Client: How can a nanobody grip a small helical protein whose surface mixes opposite charges, polar amides and small hydrophobic patches? The target is Ner, a DNA-binding protein of the Mu-like prophage FluMu.

Target: MSVLEKPKKTAEQDWHRADILAELKKNGWSLRSLAKEGQVSYNTLKTVLDKSYPKMERLVANAIGVPPEVIWAGRFAERNKRPTLQHKY

Starting nanobody: DVQLVESGGGLVQAGGSLRLSCAASGFTLSNNNMYWGRQAPGKGREWVSGISSTGGRRYYADSVKGRFTISRDNAKNTLYLQMNNLKPEDTALYYCARYVLFGIRNTYWGQGTQVTVSS

Consultant: It has to cover the hydrophobic patches while finding partners for the polar groups it buries. Every effect here rests on a model's assessment of a predicted interface, so structures and outcomes are computed, not measured. Numbering is sequential along each chain.

Client: The first candidate makes L101I and R105E in CDR3. Leu101 touches Ner's Trp29, Glu37, Asn62 and Ala63, and Arg105 rests against Ner's Tyr89.

Consultant: The pair is expected to help, making this the incumbent, the design that further mutations build on. Ile101 keeps target Glu37 and Ala63, while Glu105 forms a salt bridge with target Arg58. That pairing may explain the gain, though neither mutation is isolated.

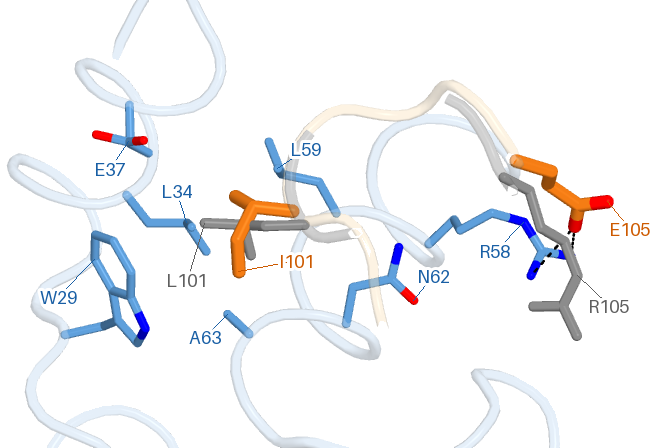
L101I and R105E near target Glu37, Arg58 and Ala63, with old side chains gray, new ones orange and target residues blue. Only one of the repeated predictions is pictured each time, with dashes for its possible hydrogen bonds; some don't hold up in repeat predictions, and the text doesn't count them.

Client: What about V100A and E105D? Val100's backbone hydrogen-bonds to Ner's Asn62, and Glu105 holds that bridge.

Consultant: This is expected to be a weaker binder. Ala100 keeps the bond, but Asp105 has no steady contact, perhaps because it falls short in this loop arrangement.

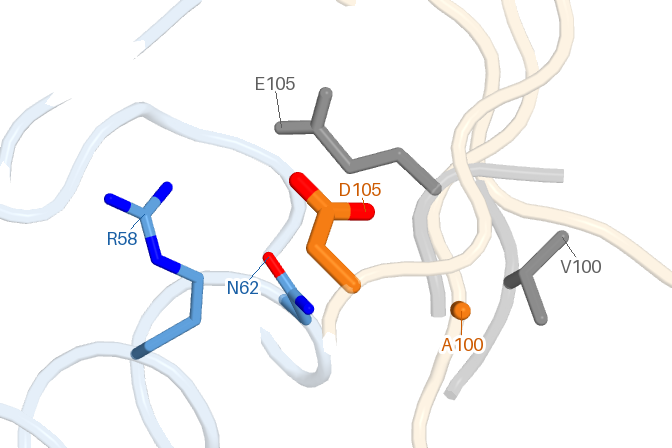
V100A and E105D beside target Arg58 and Asn62.

Client: And Y99I? Tyr99 lies against Ner's Asn62, Gly65 and Val66.

Consultant: It is predicted to be tolerated, without gain, so the incumbent stays. The pose shifts and Ile99 keeps the first two contacts, suggesting the ring is dispensable.

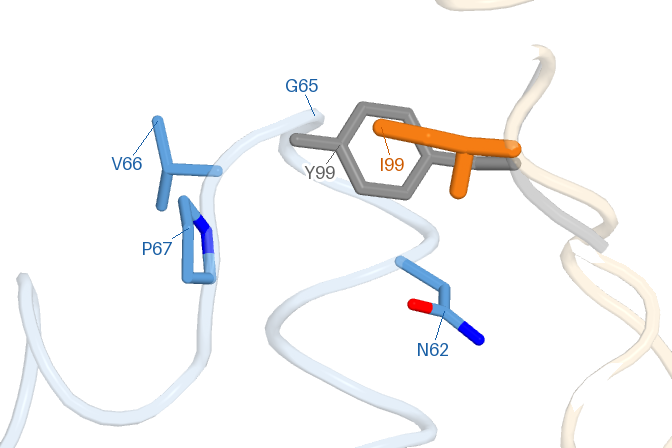
Y99I beside target Asn62, Gly65 and Val66.

Client: Take S52R, R57N, I101F and F102R. Arg57 pairs with Ner's Glu23, Ile101 meets Ner's Glu37 and Ala63, and Ser52 and Phe102 only graze the target.

Consultant: Together they are predicted to be very damaging. No reliable pose emerges, so contacts cannot say why.

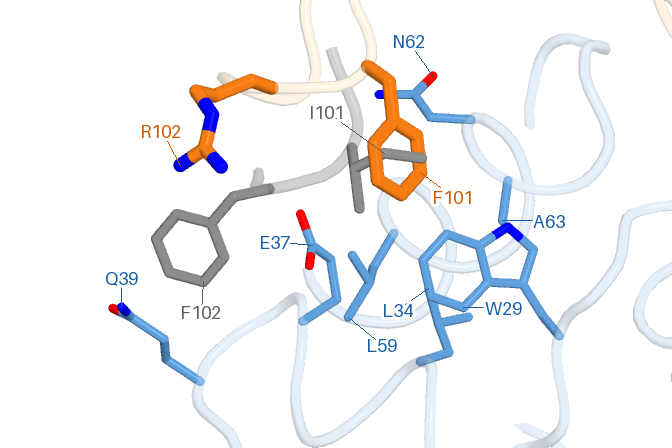
I101F and F102R near target Trp29, Glu37 and Leu59.

Client: How about R57K and V100Q, where the old residues bond to Ner's Glu23 and Asn62, respectively?

Consultant: They are expected to hurt badly, although lysine preserves the charge. The binder's placement is uncertain, and either mutation could be responsible.

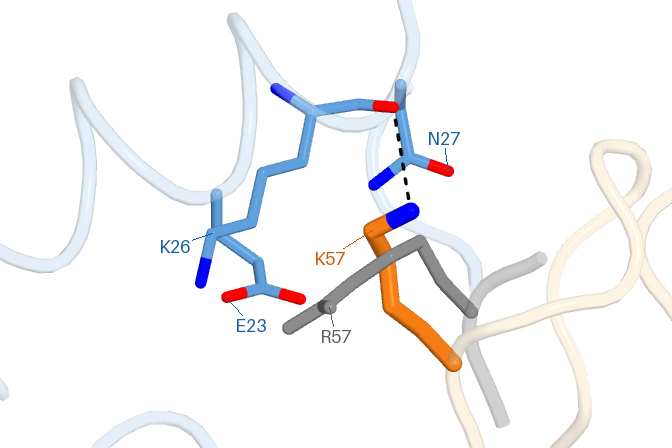
R57K near target Glu23, Lys26 and Asn27.

Client: And N33F in CDR1? Asn33 hydrogen-bonds to the target backbone at Asn62 and Ala63 and touches its Gly65.

Consultant: This is expected to be a far weaker binder, with no dependable pose. A phenyl ring cannot make those bonds and is probably too bulky so near the backbone.

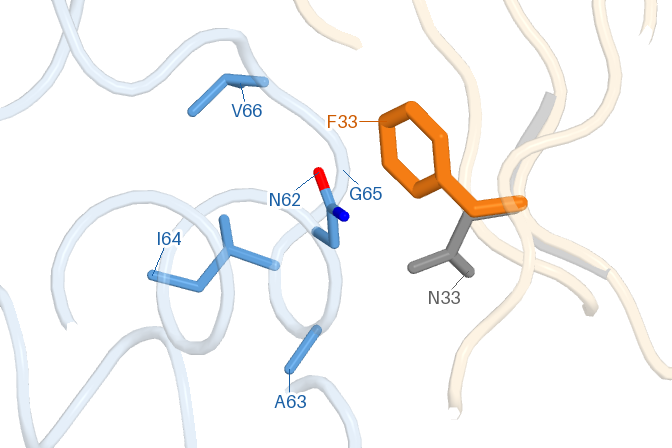
N33F laid onto the earlier pose, near target Asn62, Ala63 and Gly65.

Client: Consider N33S, Y59E and F102S. Besides Asn33's bonds and Phe102's light touch, this involves Tyr59, which hydrogen-bonds to Ner's Glu23 and Asn27 and covers its Ile64 and Val66.

Consultant: The set is predicted to be severely damaging. No pose is trustworthy, but Glu59 would plausibly repel target Glu23 and give up the ring's packing.

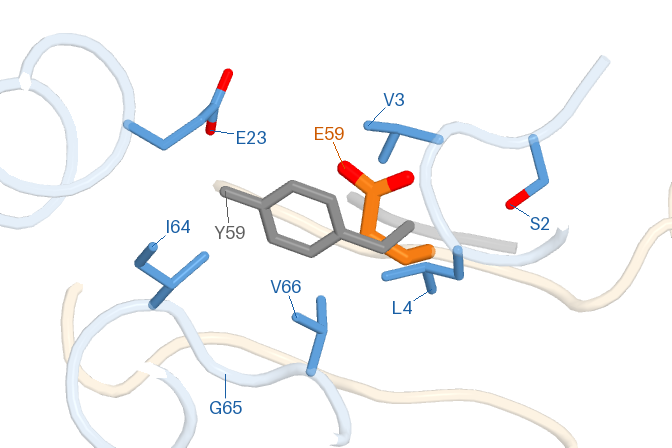
Y59E near target Glu23, Ile64 and Val66.

Client: What of Y99R, G103D, I104L and T107I? Only Tyr99 has steady contacts, around Ner's Asn62.

Consultant: This candidate is expected to be a stronger binder and becomes the incumbent. In a shifted pose, Arg99 hydrogen-bonds to target Asn62, which Asp103 brushes. Leu104 lies against Ner's Lys55 and Leu59 and makes a backbone hydrogen bond to its Arg58. Ile107 reaches target Tyr89, and Phe102 gains target Trp29 and Leu34. The benefit may come from reseating the whole loop.

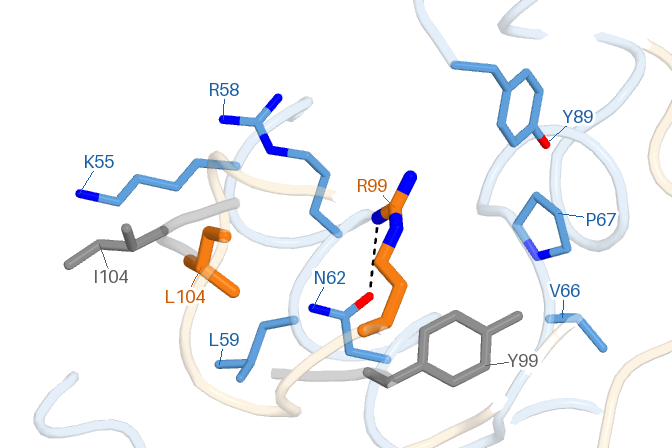
Y99R and I104L near target Lys55, Arg58, Leu59 and Asn62.

Client: Next come R57P, V100E and I101Y. Arg57 bridges to Ner's Glu23, and the other two bond to Ner's Asn62 through their backbones.

Consultant: They are expected to hurt greatly. Tyr101 keeps its bond, but Pro57 loses the bridge and Glu100 its bond, and both losses may contribute.

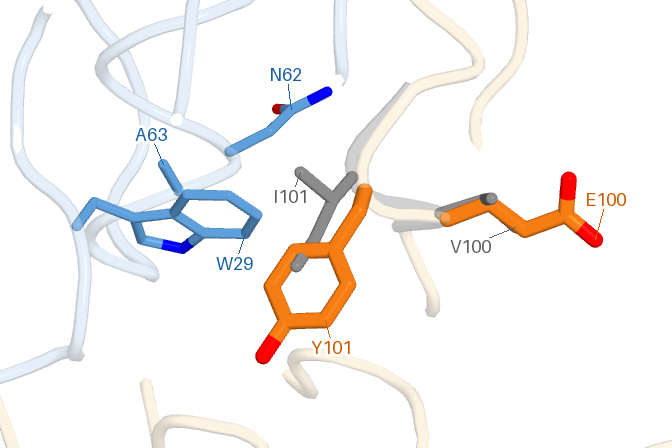
I101Y and V100E near target Trp29, Asn62 and Ala63.

Client: And G50A, D103F and L104V? Gly50 skims target Gly65, Asp103 skims target Asn62, and Leu104 covers target Lys55 and Leu59.

Consultant: A much weaker binder is expected. Without a credible pose, crowding or valine's shorter reach are only guesses.

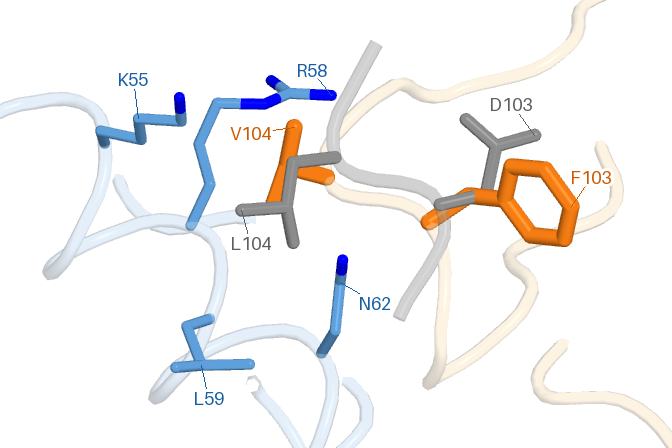
L104V and D103F near target Lys55, Leu59 and Asn62.

Client: What about G55R in CDR2? Gly55 has no steady contact.

Consultant: It is predicted to be advantageous and is carried forward. Arg55 rests on Ner's Asn27, so its long side chain probably extends the interface.

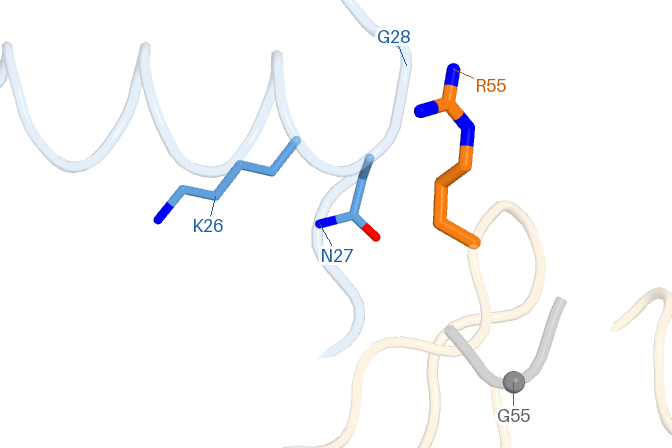
G55R near target Lys26 and Asn27, with the old binder laid onto the new pose.

Client: Then S53A, T54G and V100A? Ser53 has no steady partner, Thr54 bonds to the backbone of Ner's Asn27, and Val100's backbone bonds to Ner's Asn62.

Consultant: These are expected to help, giving a new incumbent. Ala53 and Gly54 make no steady contact, and Ala100 keeps its bond. Arg55 now bonds to the backbone of target Lys26, and Asp103's backbone to target Asn62. Smaller residues may let the loops settle.

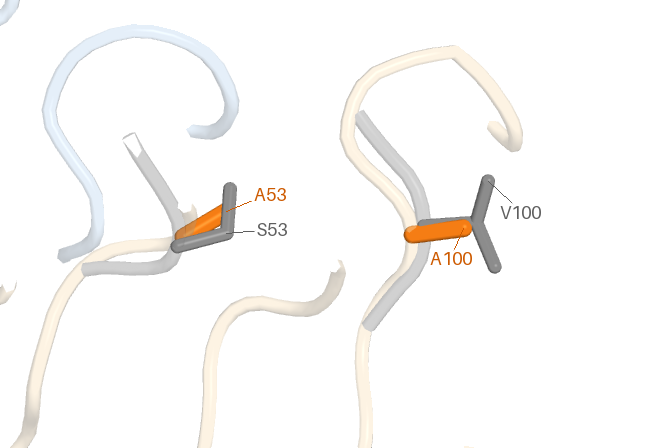
V100A and S53A, with no target residue close enough to draw.

Client: Consider R57Q, A100D, L104P and E105D. The old residues engage Ner's Glu23, Asn62, Leu59 and Arg58, respectively.

Consultant: The combination is predicted to be highly damaging. Asp100 and Asp105 keep their partners, but Gln57 loses its bridge, and Pro104 moves to target Asn62, losing leucine's packing and backbone bond. Proline, rigid and lacking a backbone NH, is a plausible culprit.

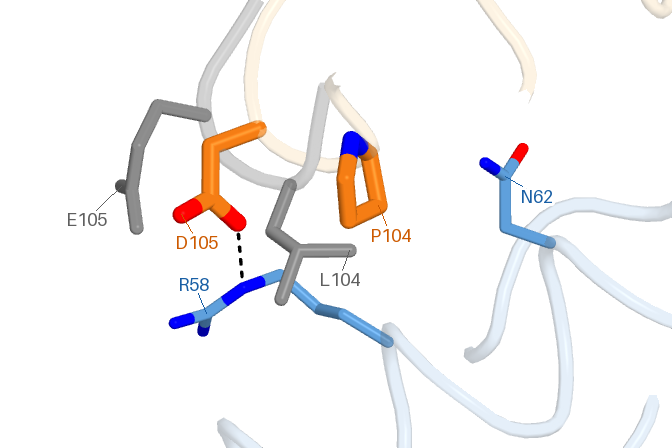
L104P and E105D near target Arg58 and Asn62, with the old binder laid onto the new pose.

Client: And S52T with A100F? Ser52 now hydrogen-bonds to Ner's Asn27, and Ala100 to Ner's Asn62.

Consultant: This is expected to be a far weaker binder. Both bonds give way to glancing contacts, suggesting too much bulk at one or both positions.

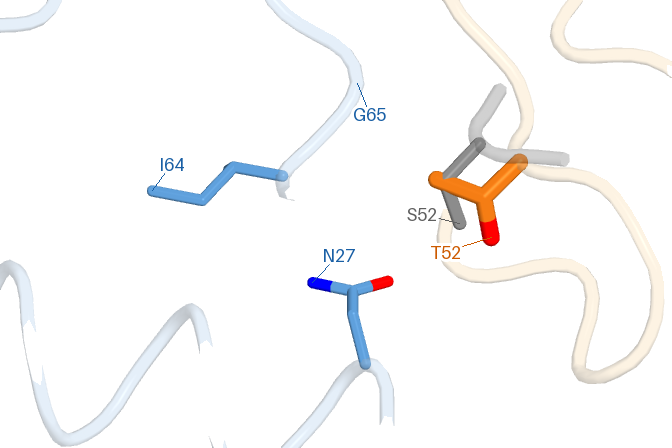
S52T near target Asn27, Ile64 and Gly65.

Client: How do I101N, L104Y, E105W and I107L fare? The old residues meet Ner's Asn62, Leu59, Arg58 and Tyr89, in that order.

Consultant: They are expected to hurt severely. The pose shifts, Asn101 and Leu107 hardly reach the target, and both new rings lean on Ner's Arg58. That seems a poor exchange for the salt bridge and leucine's fit.

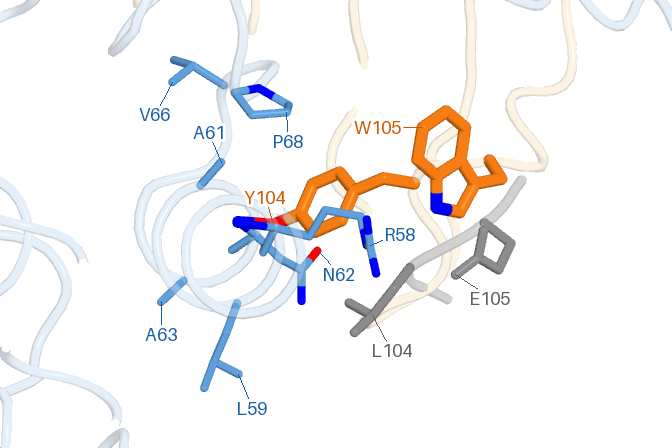
L104Y and E105W near target Arg58 and Leu59, with the old binder laid onto the new pose.

Client: What about R57Q and R99G? Arg57 pairs with target Glu23, and Arg99 bonds to target Asn62.

Consultant: A weaker binder is expected. Both interactions vanish, as do Ala100's backbone bond and binder Tyr35's bond to target Val66. Glycine may loosen CDR3.

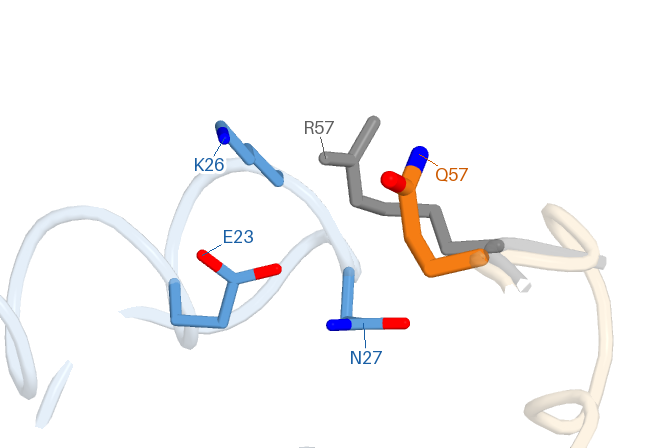
R57Q beside target Glu23, Lys26 and Asn27.

Client: How about S52M and L104D? Ser52 bonds to Ner's Asn27, while Leu104 covers Ner's Lys55 and Leu59 and makes a backbone bond to its Arg58.

Consultant: The pair is predicted to be very damaging, and the binder finds no convincing placement. Methionine may be too large for serine's space, and aspartate would put a charge against hydrophobic target Leu59, but neither explanation is isolated.

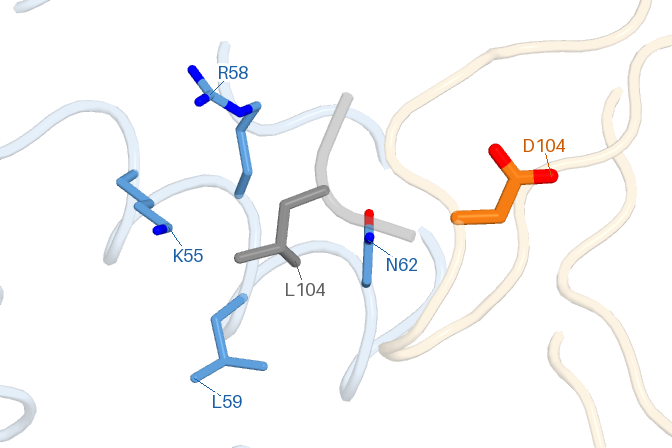
L104D laid onto the earlier pose, near target Lys55, Arg58 and Leu59.

Client: And L29I, N32Y, R57Q and E105D? Leu29 and Asn32 lack steady contacts, while the others bridge to Ner's Glu23 and Arg58.

Consultant: They are predicted to be tolerated, with no gain, so the incumbent stands. Ile29 and Tyr32 find no partner, Gln57 touches target Asn27, and Asp105 keeps its bridge here. The lost bridge to Ner's Glu23 thus appears dispensable, at least in this combination.

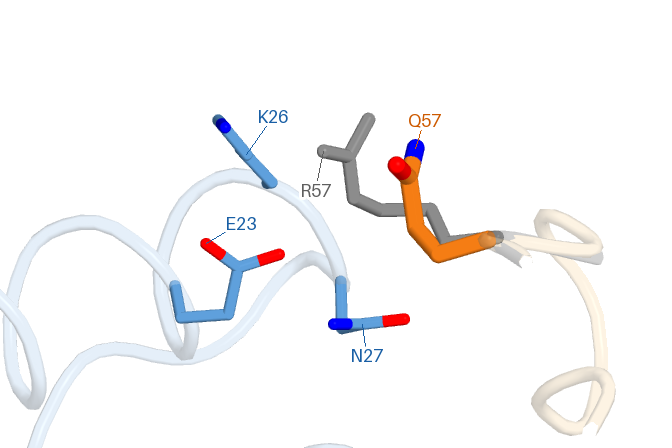
R57Q near target Glu23, Lys26 and Asn27.

Client: Which design comes out best overall?

Consultant: The incumbent carrying S53A, T54G, G55R, Y99R, V100A, L101I, G103D, I104L, R105E and T107I. It is expected to be a far stronger binder than the starting nanobody, and its interface is predicted with confidence.

Final nanobody: DVQLVESGGGLVQAGGSLRLSCAASGFTLSNNNMYWGRQAPGKGREWVSGISAGRGRRYYADSVKGRFTISRDNAKNTLYLQMNNLKPEDTALYYCARRAIFDLENIYWGQGTQVTVSS

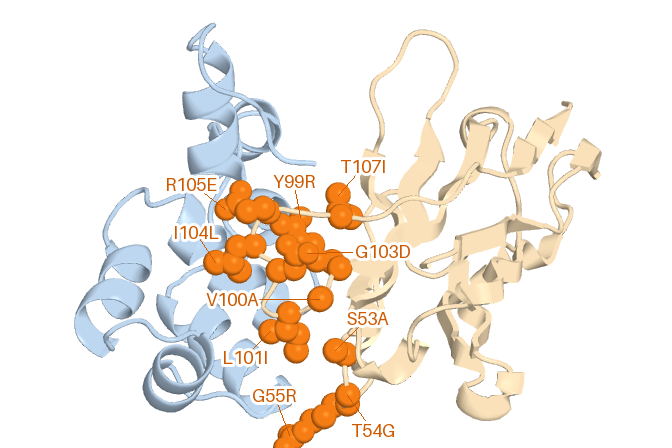
The whole final complex, with the target pale blue, the binder pale orange and side chains that differ from the start as orange spheres.

Client: So what does Ner want from a binder?

Consultant: The predictions favor a network of hydrogen bonds around target Asn62, supplied by binder Asn33, Arg99 and the CDR3 backbone at 100, 101 and 103. Beside it they favor hydrophobic cover, with Phe102 on Ner's Trp29, Leu34 and Leu59 and Leu104 on its Lys55 and Leu59, plus an acid at 105 that reaches its Arg58.

In CDR2, the preferred design surrounds target Asn27 with Ser52, Arg55, Arg57 and Tyr59, the latter two also engaging target Glu23. Binder Tyr35 and Trp47 cover Ner's Val66 and Pro67, and join Ile107 and Trp109 against its Tyr89, though no candidate varies those three aromatic residues.

The clearest thing to avoid is a bulky ring at binder position 33. The predictions also disfavor large or acidic residues at 100, anything bigger than serine at 52, and giving up Tyr59, Phe102 or Leu104, but those lessons come from combined mutations and are less certain.